A lone tryptophan, flanked by an aspartate and a tyrosine, marks one end of the binding site on this DUF3263 domain-containing protein from Mycolicibacterium. The binder is a 72-residue minibinder.

Target: MRLDWYDREILTFVLDRTPRSEPPNEESFSRFGIAPHRVMRRFDAVVDVFTTHQFALEESDLNLVQRAAEFHQRV

Starting binder: QNIYYYIPDYLKLFKKNKMNTLSLEVFVKEVFSEIDSSERLKVLKFIEKEAKEEGLSNSNIEVIRRLIKEVQ

Modelled complex:
């Protein structure tokens, strides 16, 4: 099983950034046509669906989701 | 309401790129994080309407209908 390209792009976009801050407004709109807060809501939703359901993701997508889950645990 | 603009735009993207049904479930979860739980049924019915108008497959419409049943 693989992530859809859109969800992979969302995860990659957030994870490749300097940590701790929302993506810039211009970059979020140029890449996805949506505001940064919506990018972050999608990121959180992808993490929730794929970590909860334990799907047999291919290794590269599993590693990506695992990295996203670690990022998501900011308290 | 910004969510009512976002929903049609996303469904258009979903259809154009032939996205999988798990992406639709992710989308609904994303939308639910923005709205009060009392609004979930209303918003789901709007998603169903827009998905039919956009011409999403019967399997995608059935996913939305299942989620409607779960909220009721």

All structures and outcomes here are computed, not measured, and real binding may differ.

The binder's first helix and the following loop meet the target's D4, W5 and Y6. Its second helix runs from the target's hydrophobic F50 and V49 to the charged R38, R41 and R42. Each trial makes substitutions in the reference, the best binder so far.

## Trial 1: L13M

Should L13M go into affinity maturation? It is optional, as predicted binding hardly changes. Leucine and methionine both rest against the target's Y6 from the first helix, so one greasy side chain seems to stand in for another.

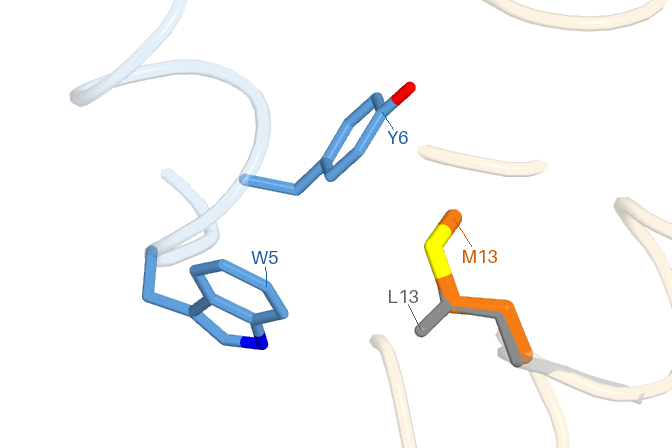
L13M beside the target's W5 and Y6, with the old side chain gray, the new one orange and target residues blue. Here and below, any dashes link polar atoms that lie close in one sampled model; some don't hold up in repeat predictions, and the text doesn't count them.

## Trial 2: L19 loop site, M19N

Is M19N expected to bind worse? Yes, far worse. The loop methionine lies against the target's D4 and Y6, whereas the variant has no reliable pose. A short, polar asparagine probably cannot supply the same nonpolar cover.

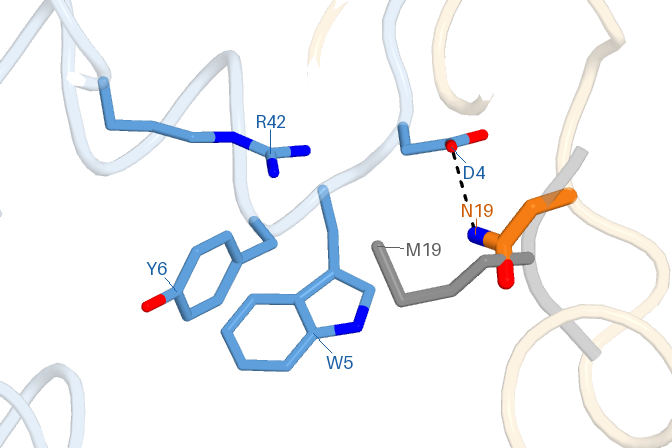
M19N with the target's D4, W5, Y6 and R42.

## Trial 3: F27D

How does F27D stack up against the reference? Far behind in predicted binding. F27, in the second helix, only grazes the target's R42, so its contacts do not explain why the model cannot place the variant. The phenylalanine may support the binder's own fold.

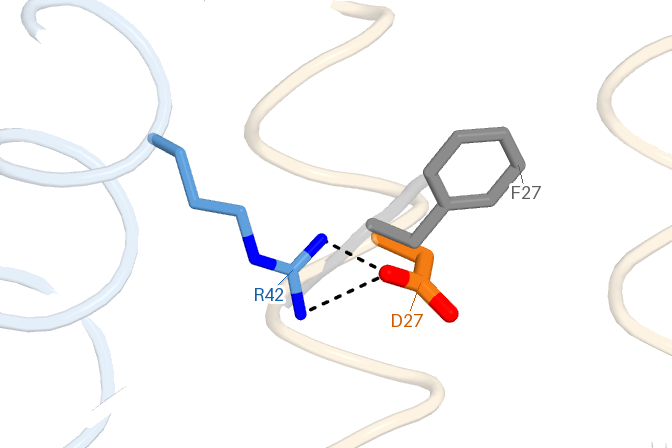
F27D near the target's R42.

## Trial 4: N17M

Does N17M improve affinity? No, it is predicted to be about equal. Both side chains lean on the target's W5 from the first helix. The binder's E30 and E34 add salt bridges to the target's R38 and R41, respectively, without evident benefit.

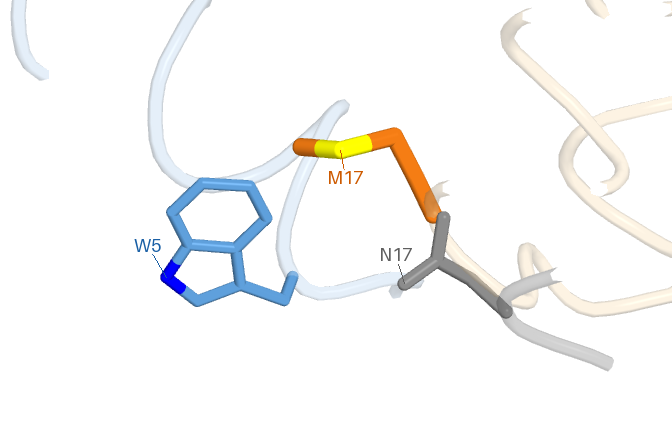
N17M beside the target's W5.

## Trial 5: K29L and E30D

Do K29L and E30D help or harm? Together they greatly harm predicted binding, leaving no dependable pose. In the reference's second helix, K29 touches the target's D48 and V49, while E30 lies against its R41 and forms a salt bridge with R42. Losing a positive charge near D48 or shortening the acid could each be responsible.

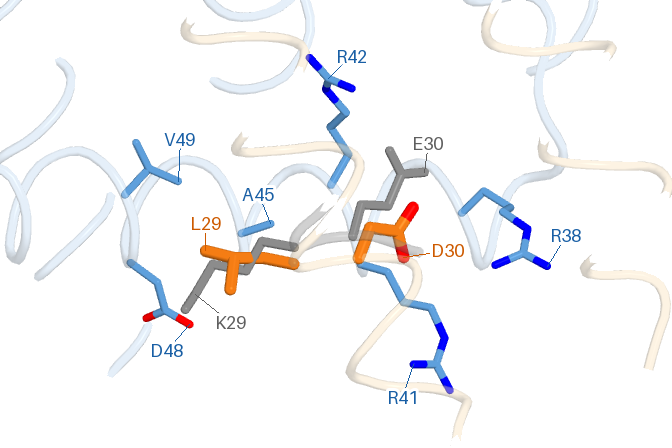
K29L and E30D with the target's R38, R41, R42, A45, D48 and V49.

## Trial 6: L13F and E62K

Should L13F and E62K go forward? They are optional, with modelled binding about unchanged. Phenylalanine keeps leucine's contact with the target's Y6 and also reaches W5. Position 62, in the fourth helix, makes no lasting target contact with either charge. The reference is still the starting binder.

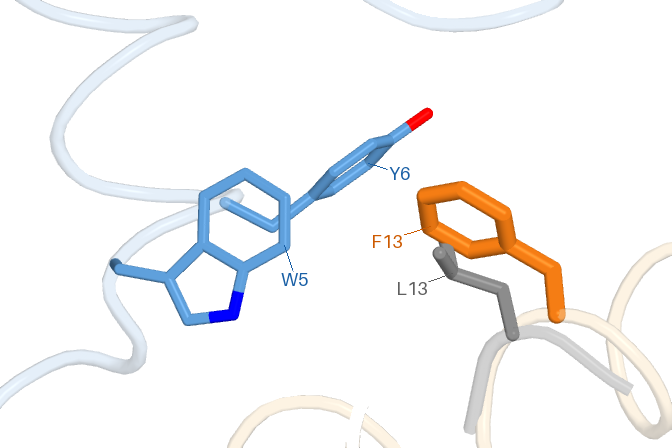
L13F against the target's W5 and Y6.

## Trial 7: L22Y and V26L

Will L22Y with V26L bind worse? Yes, much worse by prediction, with no trustworthy pose. In the second helix, L22 meets the target's M1, F50 and F55, and V26 nestles among its R42, A45, V46 and V49. Enlarging both may overcrowd this largely hydrophobic patch.

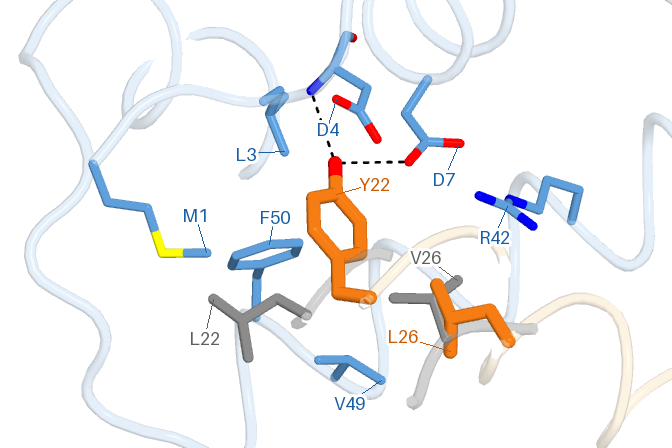
L22Y and V26L with the target's M1, L3, D4, D7, R42, V49 and F50.

## Trial 8: M19F

How does M19F compare with the reference? It is ahead in predicted binding and becomes the new reference. Phenylalanine retains methionine's contacts with the target's D4 and Y6 and adds W5, plausibly because a broad ring suits these aromatic neighbours. The binder's N17 gains a hydrogen bond to that tryptophan, and its S23 trades a backbone hydrogen bond with the target's R42 for a bond to D4.

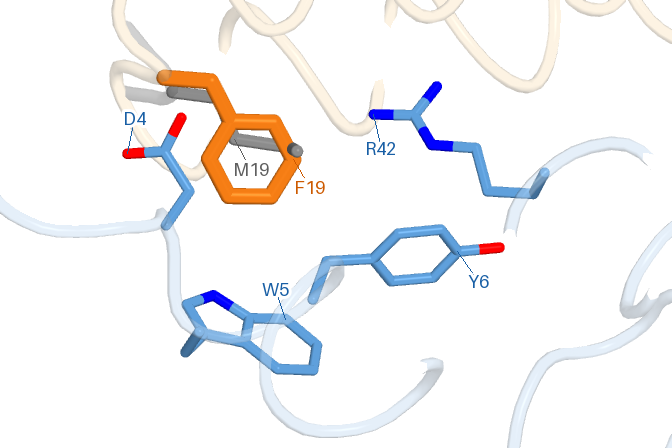
M19F with the target's D4, W5, Y6 and R42.

## Trial 9: F19L and E34M

Do F19L and E34M raise affinity? No, the prediction is far poorer, and the pose is uncertain. The pair removes the ring lying on the target's D4, W5 and Y6, along with the second-helix acid that pairs with its R38. Either loss could matter.

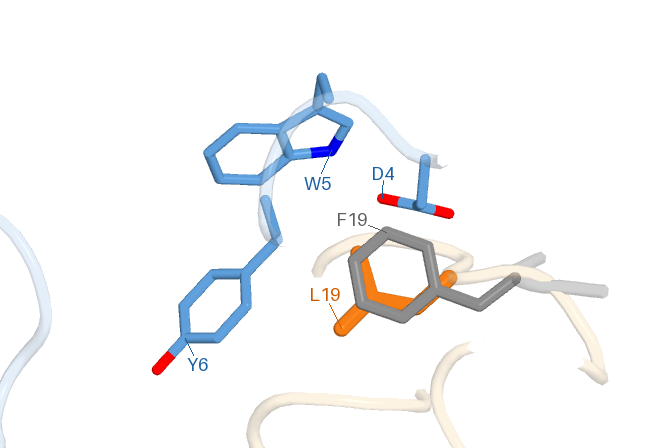
F19L beside the target's D4, W5 and Y6.

## Trial 10: L22E

Does L22E help or harm? It severely harms predicted binding, and no convincing pose emerges. The reference's leucine touches the target's M1 and F50, nonpolar surroundings that would probably compensate a carboxylate poorly for lost water.

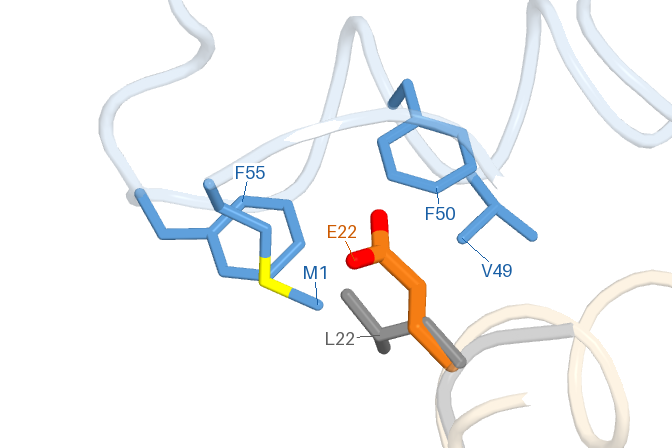
L22E laid onto the earlier design's pose, with the target's M1, V49, F50 and F55.

## Trial 11: Y6E and F19K

Should the binder's Y6E and F19K enter maturation? No, they seem to undermine predicted binding badly. In the first helix, glutamate replaces tyrosine's packing on the target's I34 and R38 with a salt bridge to R38. Lysine pairs with the target's D4 but gives up W5 and Y6, and the binder's Y10 and L13 lose their contacts too. The new charge pairs apparently cannot repay the lost packing.

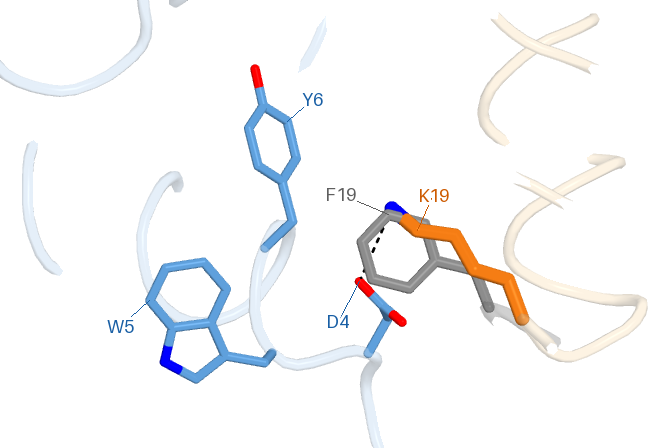
F19K with the target's D4, W5 and Y6.

## Trial 12: Y6E and F19Y

Is the binder with Y6E and F19Y predicted to bind worse? Yes, by a wide margin. E6 again swaps packing for a salt bridge to the target's R38. Y19, though aromatic, keeps only D4 of phenylalanine's target partners, and the binder's L13 and N17 let go of the target's Y6 and W5. The added hydroxyl may fit poorly, but Y6E could account for both this result and the previous one.

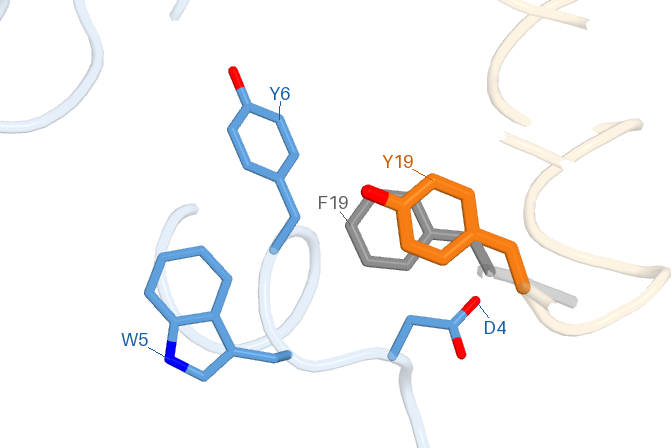
F19Y with the target's D4, W5 and Y6.

## Trial 13: E34D

Where does E34D stand against the reference? Roughly level in modelled binding. Glutamate forms a salt bridge with the target's R38 and lies against R41, while aspartate pairs with both. These flexible arginines seem to accept either length of acid, and E34 stays.

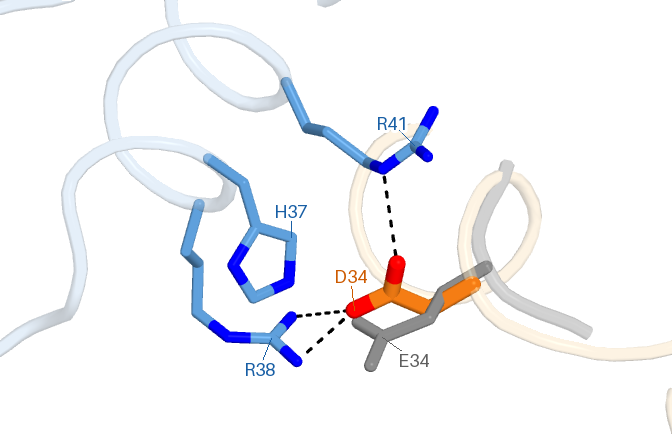
E34D near the target's H37, R38 and R41.

## Trial 14: L13F and L22A

Do L13F and L22A give better affinity? Yes, predicted affinity improves, and this variant becomes the reference. F13 extends leucine's contact from the target's Y6 to W5. A22 gives up the target's M1, keeps F50 and picks up F55, so a small side chain may let the helix settle more comfortably. L13F made little difference in trial 6, but that was alongside E62K and before M19F, so neither substitution earns sole credit.

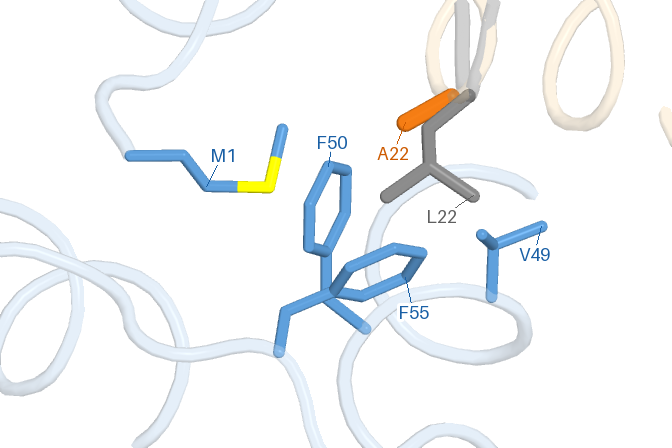
L22A with the target's M1, V49, F50 and F55.

## Trial 15: Y10G

Does Y10G help or harm? Neither, really, according to the prediction. The first-helix tyrosine packs against and hydrogen-bonds to the target's R42, and glycine does neither. A new salt bridge from the binder's K29 to the target's D48 may compensate. The reference keeps Y10.

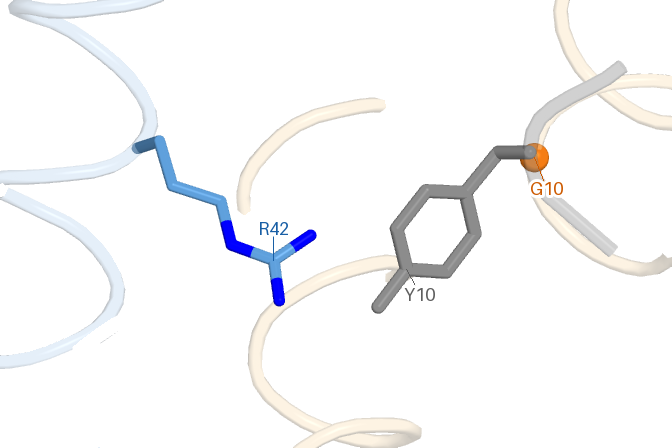
Y10G near the target's R42.

## Trial 16: N17G and F19L

Should N17G and F19L be carried forward? No, predicted binding falls sharply. Glycine loses asparagine's hydrogen bond to the target's W5 and scarcely reaches the ring. Leucine still touches the target's D4, W5 and Y6, but the binder's S23 loses its hydrogen bonds to D4 and D7 and bonds to R42 instead. Thinner cover over the tryptophan is a possible cause, though the substitutions cannot be separated.

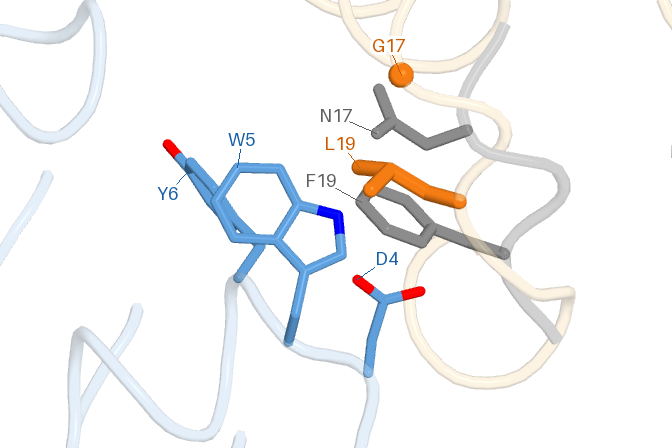
N17G and F19L with the target's D4, W5 and Y6.

## Trial 17: N17Q

Is N17Q expected to bind worse? No, about equally. Glutamine preserves asparagine's packing and hydrogen bond with the target's W5, suggesting room for a longer amide. N17 is retained.

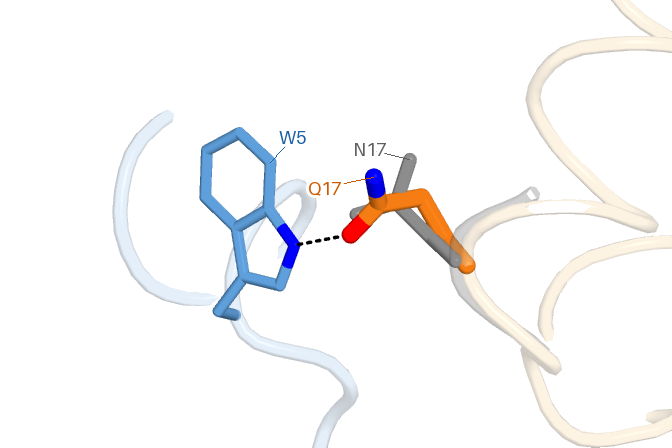
N17Q beside the target's W5.

## What this target wants

The best design overall comes from trial 14 and carries L13F, M19F and L22A. It has a confidently modelled interface and is predicted to bind far better than the starting binder.

Final binder: QNIYYYIPDYLKFFKKNKFNTASLEVFVKEVFSEIDSSERLKVLKFIEKEAKEEGLSNSNIEVIRRLIKEVQ

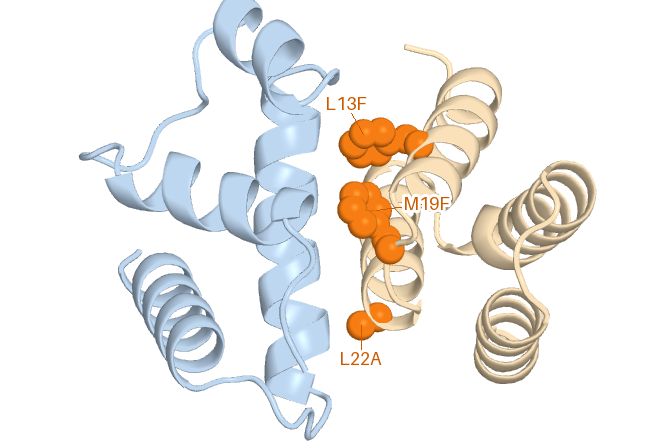
The final complex, with the target pale blue, the binder pale orange and side chains that differ from the start as orange spheres.

The predictions favor nonpolar cover over the target's W5 and Y6, above all phenylalanine at binder position 19. Position 13 accepts leucine, methionine or phenylalanine, and position 17 accepts an amide or methionine. Nearby, the binder's N20 and S23 hydrogen-bond to the target's D4, with S23 also reaching D7.

Along the target's hydrophobic patch from A45 to F55, the favored design presents small nonpolar residues, A22 and V26. Facing the target's arginines, it keeps E30 and an acid at position 34. Its own Y6 and F27 are worth preserving, while Y10 appears dispensable.

The predictions argue against asparagine at binder position 19 and acids at 22 or 27. On evidence from paired substitutions only, they also discourage leucine, lysine or tyrosine at 19, enlarging 22 and 26 together, combining K29L with E30D, and trading aromatic packing for salt bridges.